# Designing a minibinder against a Micromonospora GGDEF domain-containing protein

The target is a GGDEF domain-containing protein from Micromonospora.

Target sequence: MQRAGHRRAPTWWPAPGAPGWGALQATHDEITGLPNRRLLLTRLRAALAADVACGLVLLDLDGFKTVNDTFGHDTGNVLLAHVGRVLAGLDGSVEVAARLSGDEFALLVRGDRDETAAAARAAYRTIGATRIDLDSGTVTVTASVGYTHTHDPQASPRQLLAEADVAMYEAKRSRTGVHGHHPLAAPGRRSRDRH

Starting binder sequence: MKSFKEEFKEDLKELKEFYESLEEMLKELAKINPEKAEEVEESFNELKELVEIAEDLLENYDEDRNDELEDYIEEAFEKAIIVFEALAELLQ

The two are predicted to dock like this:
Amino acid sequence: MQRAGHRRAPTWWPAPGAPGWGALQATHDEITGLPNRRLLLTRLRAALAADVACGLVLLDLDGFKTVNDTFGHDTGNVLLAHVGRVLAGLDGSVEVAARLSGDEFALLVRGDRDETAAAARAAYRTIGATRIDLDSGTVTVTASVGYTHTHDPQASPRQLLAEADVAMYEAKRSRTGVHGHHPLAAPGRRSRDRH
Amino acid sequence: MKSFKEEFKEDLKELKEFYESLEEMLKELAKINPEKAEEVEESFNELKELVEIAEDLLENYDEDRNDELEDYIEEAFEKAIIVFEALAELLQ
Repeated sequence: MQRAGHRRAPTWWPAPGAPGWGALQATHDEITGLPNRRLLLTRLRAALAADVACGLVLLDLDGFKTVNDTFGHDTGNVLLAHVGRVLAGLDGSVEVAARLSGDEFALLVRGDRDETAAAARAAYRTIGATRIDLDSGTVTVTASVGYTHTHDPQASPRQLLAEADVAMYEAKRSRTGVHGHHPLAAPGRRSRDRH
Repeated sequence: MKSFKEEFKEDLKELKEFYESLEEMLKELAKINPEKAEEVEESFNELKELVEIAEDLLENYDEDRNDELEDYIEEAFEKAIIVFEALAELLQ
């Protein structure tokens, strides 16, 4: 007996028109089969309410618009589905892998900051290993990845998304691939001499 | 450019479609295993109440109550997901 390849997908998958199809559409992304934004946020709220240390990884695909423009939207959807399978296959510290919108994905990580960083780096590496051979050429992709971590039950999902988004933007701007959100430096650190 | 009210209308439409799909699943479960359907029915009725509250707040829309309306919509989606997972498991 073999489970489906999506870690957070339901084990039951109704056909269009069957009972439950509408509920599946309300919780999952049709292109990738991953949980959608709504399901991710619900799980994140539950983790914060349970006072569980958790991390949030946010990523987007570099140059996704160019893939669509060059190869067409059908190819873009093939790439999205591939990324979905890759993210669903990440190890057990990742509780939810989700597609938020367009080329944006997120991971909810149940664990400490090191485990969150490891999940972010794993996502970056496995997406970067993508090679999809088409008649029209080979599609490859890289991601820009940001992450944040908290053990504060008063933290909100909106705040964590904003922190991860800032980190993702820094990863993109600096071309480092993966960037973690850090609170302000501890008091007492000296600034370096500069001109 | 969507106003908060327009966003809430879209959220509530999505919530009601989700709710209707869950109602269909509950009816199907009741045909197969009435005792298990009864176990889910209390949670489903709690969801129904949350949807009705959100509908009333939107029908009598007041921007000063945006946080309250948002909270009910979010609580309703959370309950709906719990109900969906229970029904999906029991229908397998």

All structures and binding changes described here are computed predictions, not measurements.

## 1. F to T at position 18

Substituting F to T at position 18 is predicted to reduce affinity greatly. In the starting binder, the first working design, F18 projects from helix 1 against target A23, A26 and T27. With threonine, no reliable bound arrangement emerges. A small polar side chain probably cannot cover this largely nonpolar surface, and F18 stays.

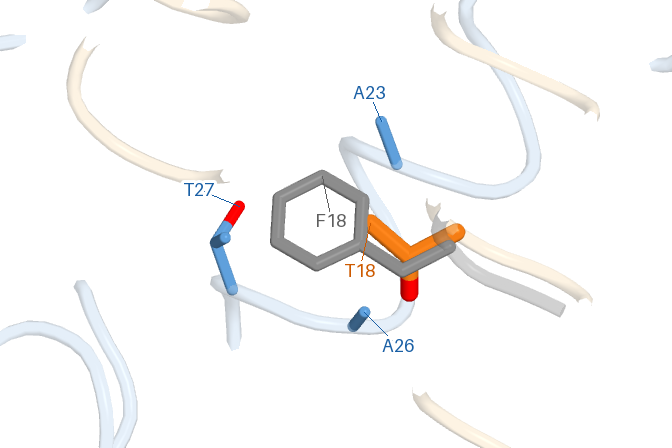
F to T at binder position 18 beside target A23, A26 and T27, with the old side chain gray, the new one orange and target residues blue. These views use one predicted model apiece and draw its polar contacts as dashes; the description keeps to bonds found in a majority of the models.

## 2. E to Y at position 24

In predicted binding, E to Y at position 24 makes the binder inferior to the working design. The helix 1 glutamate only grazes target P19, whereas tyrosine rests against it. However, binder S21 loses its hydrogen bond to the target G22 backbone, and binder M25 leaves target W12. These losses seem to outweigh the gain, so E24 remains.

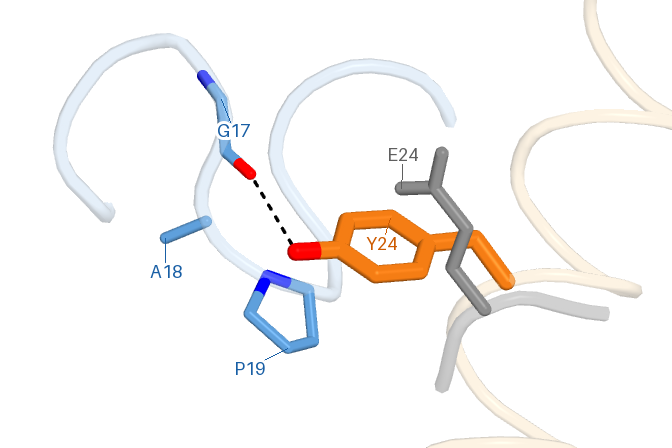
E to Y at position 24, with target G17, A18 and P19.

## 3. E to Q at position 70

The effect of E to Q at position 70 on modelled binding is about neutral. Neither side chain makes lasting contact with the target from this helix 3 site, which may explain why removing the charge matters little. The working design keeps E70.

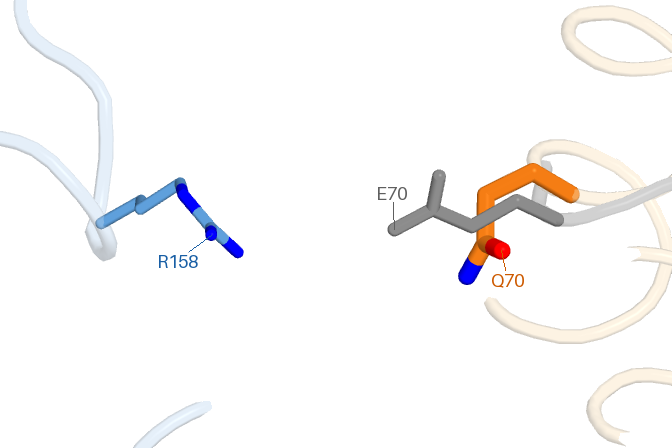
E to Q at position 70, with target R158.

## 4. E to Y at position 14

With E to Y at position 14, computed affinity is lower than that of the working design. E14, in helix 1, forms a salt bridge with target R38. Tyrosine has no negative charge to offer the arginine and finds no steady partner of its own. The missing bridge is the likely cost, and the substitution is dropped.

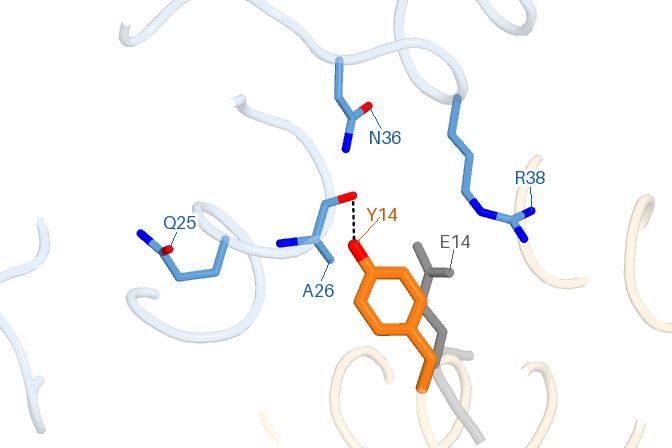
E to Y at position 14, with target Q25, A26, N36 and R38.

## 5. F to V at position 18, E to D at position 70, F to Q at position 77

Where F to V at position 18, E to D at position 70 and F to Q at position 77 are combined, predicted affinity falls steeply. The mutant has no dependable binding pose and is discarded. It lacks both the F18 ring that covers target A23, A26 and T27 and the helix 3 F77 ring that lies along target R38; E70 had no stable contact to lose. The result resembles mutant 1, but no single substitution can be blamed.

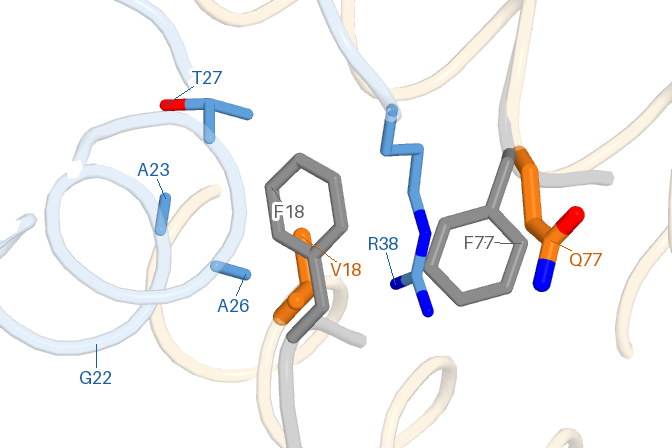
F to V at position 18 and F to Q at position 77, with target G22, A23, A26, T27 and R38.

## 6. A to M at position 88

A to M at position 88 merits attention because it is predicted to improve binding. Near the end of helix 3, alanine touches only target W12. Methionine reaches W12, W13 and P14, and its backbone hydrogen-bonds to W12, although binder M25 loses contact with that tryptophan. A long, flexible, nonpolar side chain appears to suit this ring-rich target loop. This mutant becomes the working design.

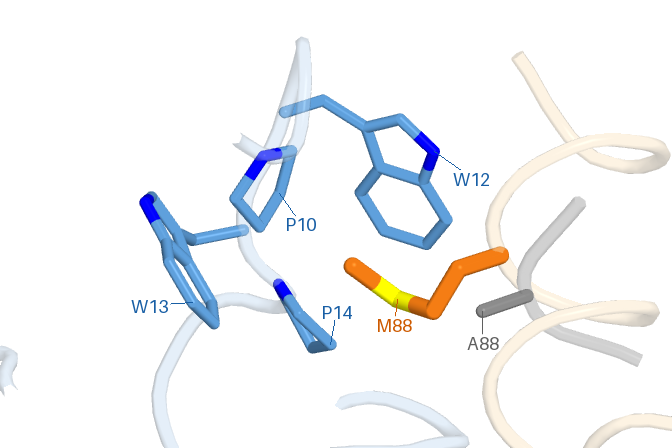
A to M at position 88, with target P10, W12, W13 and P14.

## 7. E to K at position 74

Substituting E to K at position 74 is an affinity-reducing change in the model. E74, in helix 3, lies against target R45 and forms a salt bridge with it. Lysine puts a positive charge beside that arginine, probably causing repulsion. Binder E78 and M88 also lose target T42 and P14, respectively, while binder E24 settles against target P19. The lysine is not kept.

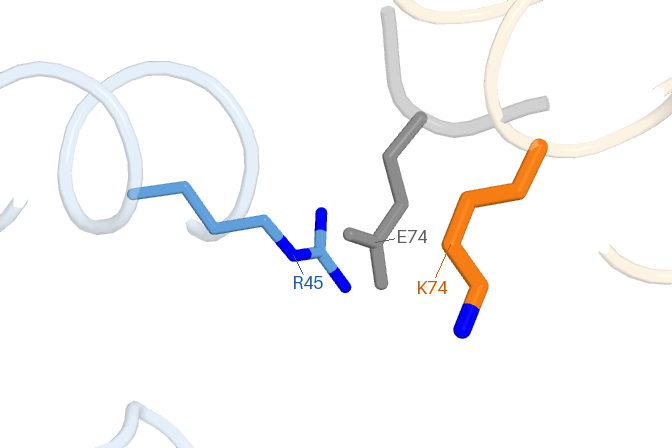
E to K at position 74, with target R45.

## 8. D to N at position 11

D to N at position 11 is expected to leave the binder weaker than the working design. The helix 1 aspartate forms a salt bridge with target R38, while the similarly sized but neutral asparagine offers only a hydrogen bond. Binder E74 also loses its packing against target R45. The comparison suggests that charge itself matters here, and D11 stays.

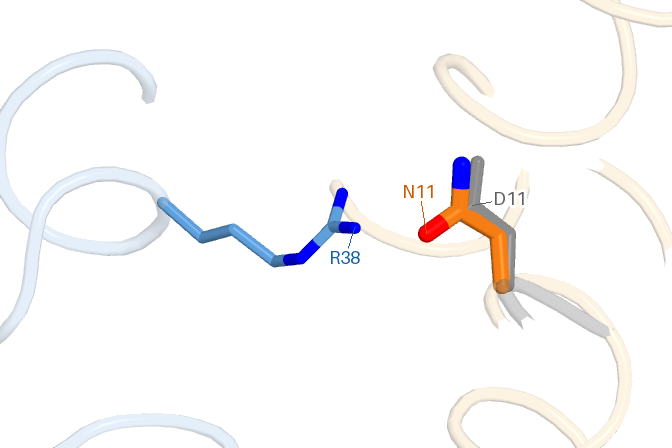
D to N at position 11, with target R38 and the old binder superimposed on the new pose.

## 9. F to L at position 84

The predicted effect of F to L at position 84 is strongly detrimental. From helix 3, F84 spans target A23, L24 and T27. Leucine retains only A23, and binder M88 loses target P14. Nonpolar character alone is evidently insufficient, perhaps because leucine lacks the ring's flat reach. F84 is retained.

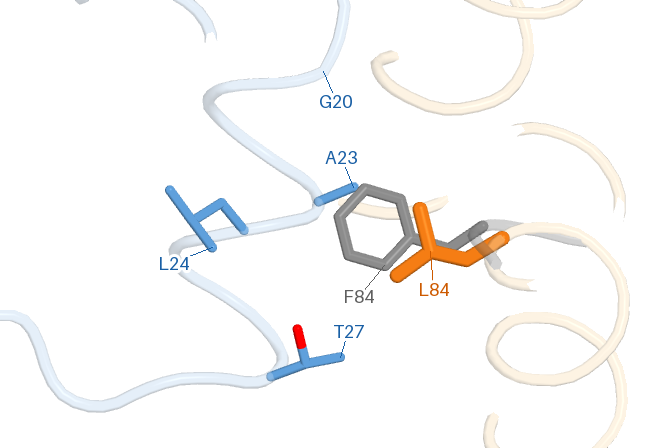
F to L at position 84, with target G20, A23, L24 and T27.

## 10. D to H at position 11, F to M at position 18, E to K at position 85

With D to H at position 11, F to M at position 18 and E to K at position 85, computed affinity is far below that of the working design. M18 preserves the contacts with target A23, A26 and T27. H11, however, merely brushes target R38, and K85, in helix 3, gives up the salt bridge to target R43. Binder E78 gains a bridge to target R45. The lost charge pairs are a plausible cause, though the substitutions cannot be separated, and none is kept.

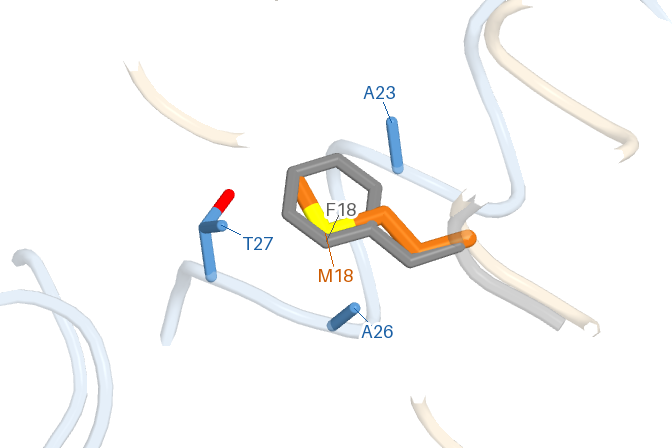
F to M at position 18, with target A23, A26 and T27.

## 11. F to W at position 84

Where F to W at position 84 is introduced, modelled affinity drops sharply. Tryptophan keeps target A23 and T27 and reaches H28, but loses L24, while binder M88 again loses target P14. Both a smaller and a larger replacement thus give up L24, suggesting that this site selects for the shape of phenylalanine. The working design is unchanged.

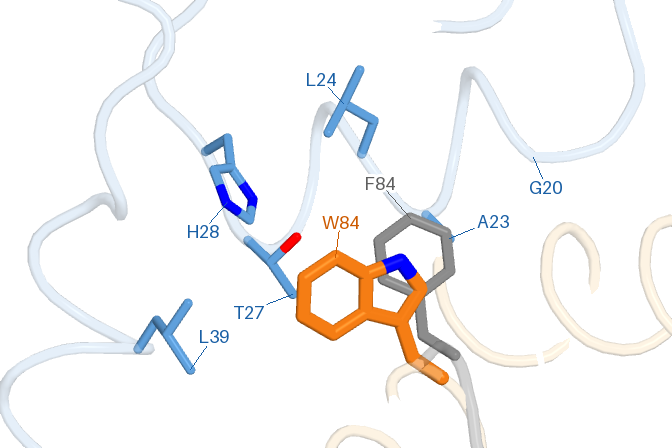
F to W at position 84, with target G20, A23, L24, T27, H28 and L39.

## 12. F to D at position 77

F to D at position 77 merits attention because it is predicted to impair binding. Aspartate replaces the ring's packing against target R38 with a salt bridge, and binder F18 now touches R38 too. Yet the bridges from binder D11 to target R38 and binder E74 to target R45 disappear. The new acid may displace existing charge pairs rather than add to them, so F77 stays.

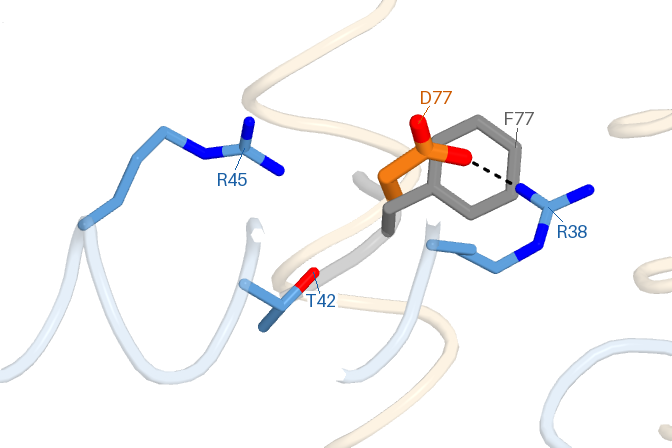
F to D at position 77, with target R38, T42 and R45.

## 13. E to F at position 74

Substituting E to F at position 74 is predicted to enhance affinity. The position's salt bridge to target R45 is lost, but the ring lies across target T42, R45 and A46, and binder E70 and D71 take over pairing with R45. Binder E78 loses its packing against target T42. Unlike lysine, phenylalanine brings no repelling charge, and it probably helps by covering more surface while nearby acids satisfy the arginine. This mutant becomes the working design.

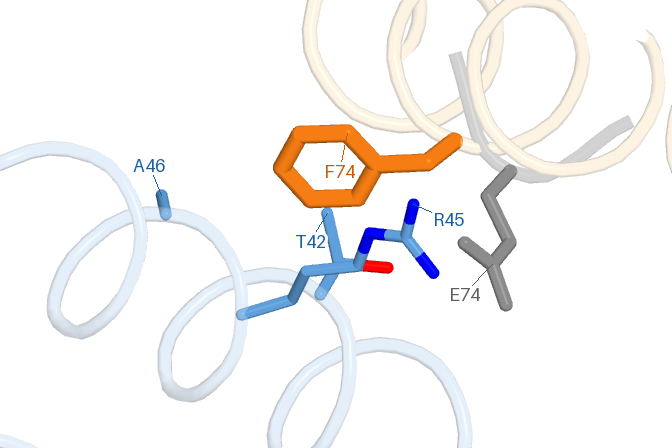
E to F at position 74, with target T42, R45 and A46.

## 14. E to M at position 46

In predicted binding, E to M at position 46 puts the binder behind the working design. Neither residue holds a contact with the target from this helix 2 position, so the contacts do not explain the result. The substitution is set aside.

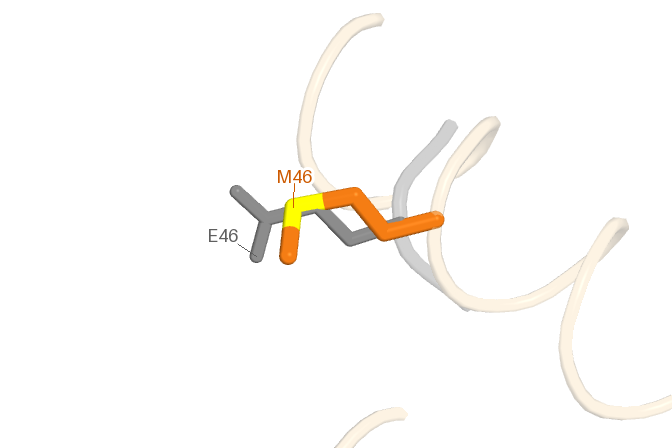
E to M at position 46, with no target residue near enough to draw.

## 15. K to L at position 2, F to W at position 77, E to A at position 78

The joint effect of K to L at position 2, F to W at position 77 and E to A at position 78 on computed binding is unfavorable. Position 2, in a loop, has no steady target contact in either form. W77 lies against target R38 as F77 does. In helix 3, E78 skims target T42 and A46, and alanine skims only T42. These small differences offer no clear explanation, and the mutant is dropped.

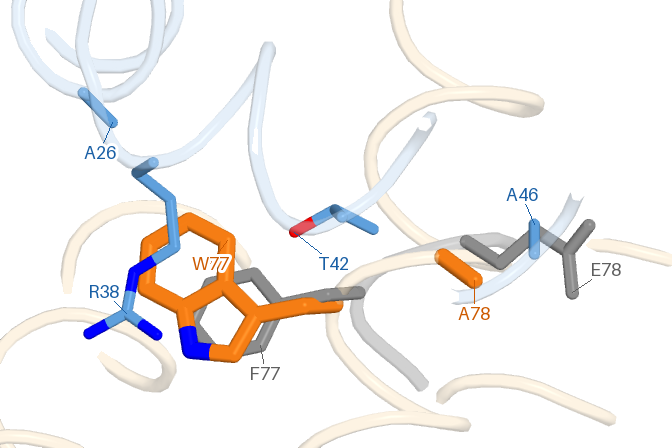
F to W at position 77 and E to A at position 78, with target A26, R38, T42 and A46.

## 16. E to P at position 85

With E to P at position 85, expected affinity is much lower than that of the working design. Proline removes the salt bridge to target R43 and, lacking a backbone amide hydrogen, may distort helix 3. Binder S21 also loses its hydrogen bond to target G22, E70 its bridge to target R45, and F74 its contact with target A46, although E78 regains target T42. Such scattered changes suggest a disturbance beyond the missing charge. E85 stays.

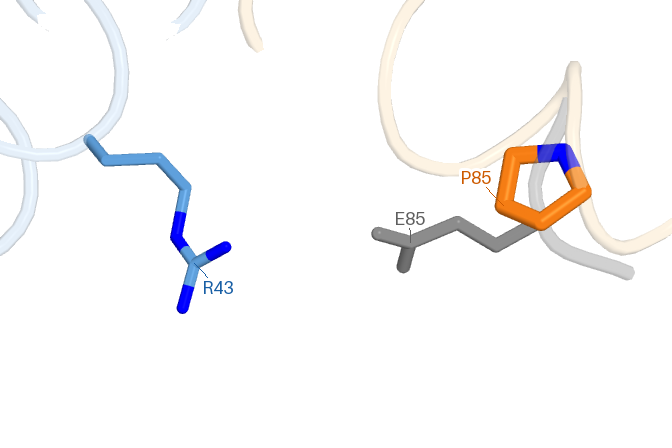
E to P at position 85, with target R43.

## 17. E to M at position 46, E to A at position 78, I to D at position 82

Where E to M at position 46, E to A at position 78 and I to D at position 82 are combined, predicted affinity climbs. M46 has no steady target contact, and A78 only brushes target T42. In helix 3, I82 had no lasting partner, but aspartate forms a salt bridge with target R43, and binder M88 picks up contact with target W13. The new bridge is an appealing explanation, since M46 alone was unfavorable, but D82 is never tested by itself. All three substitutions are carried forward.

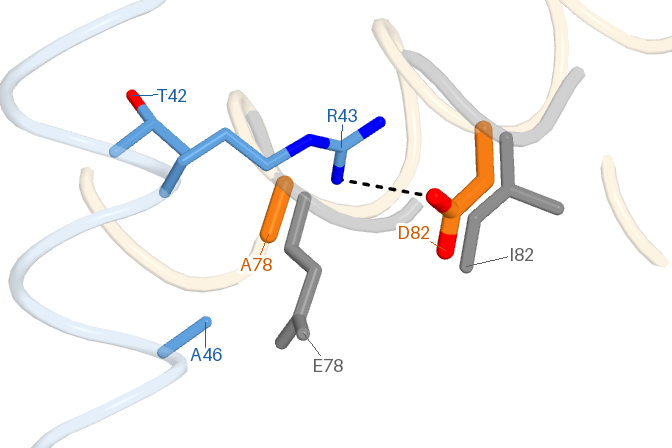
E to A at position 78 and I to D at position 82, with target T42, R43 and A46.

## The resulting design

Mutant 17 is the best design overall, carrying M46, F74, A78, D82 and M88. It is predicted to bind far better than the starting binder, with a confidently modelled interface.

Final binder sequence: MKSFKEEFKEDLKELKEFYESLEEMLKELAKINPEKAEEVEESFNMLKELVEIAEDLLENYDEDRNDELEDYIFEAFAKAIDVFEALMELLQ

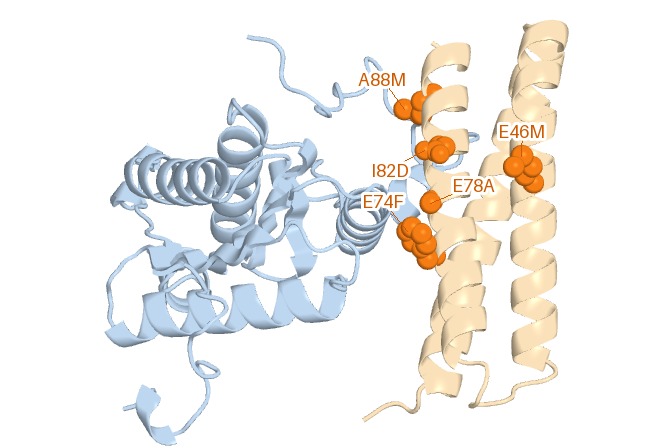
The final complex, with the target pale blue, the binder pale orange and side chains that differ from the start as orange spheres.

## What this target wants from a binder

The predictions favor broad nonpolar contacts from binder helices 1 and 3. F18 and F84 cover the target surface around A23 and T27, with I81 against target L39 and T42, and S21 hydrogen-bonding to the backbone of target G22 and A23. Phenylalanine also suits position 77, along target R38, and position 74, across target T42, R45 and A46. At position 88, methionine is preferred to alanine for reaching target P10, W12 and W13.

The target's arginines favor acidic partners: binder D11 and E14 for R38, D71 for R45, and D82 and E85 for R43.

The predictions argue against a small side chain at position 18, leucine or tryptophan at 84, loss of the acid at 11 or 14, lysine at 74 and proline at 85. They also discourage tyrosine at 24 and aspartate at 77, where a new contact comes at the expense of existing ones.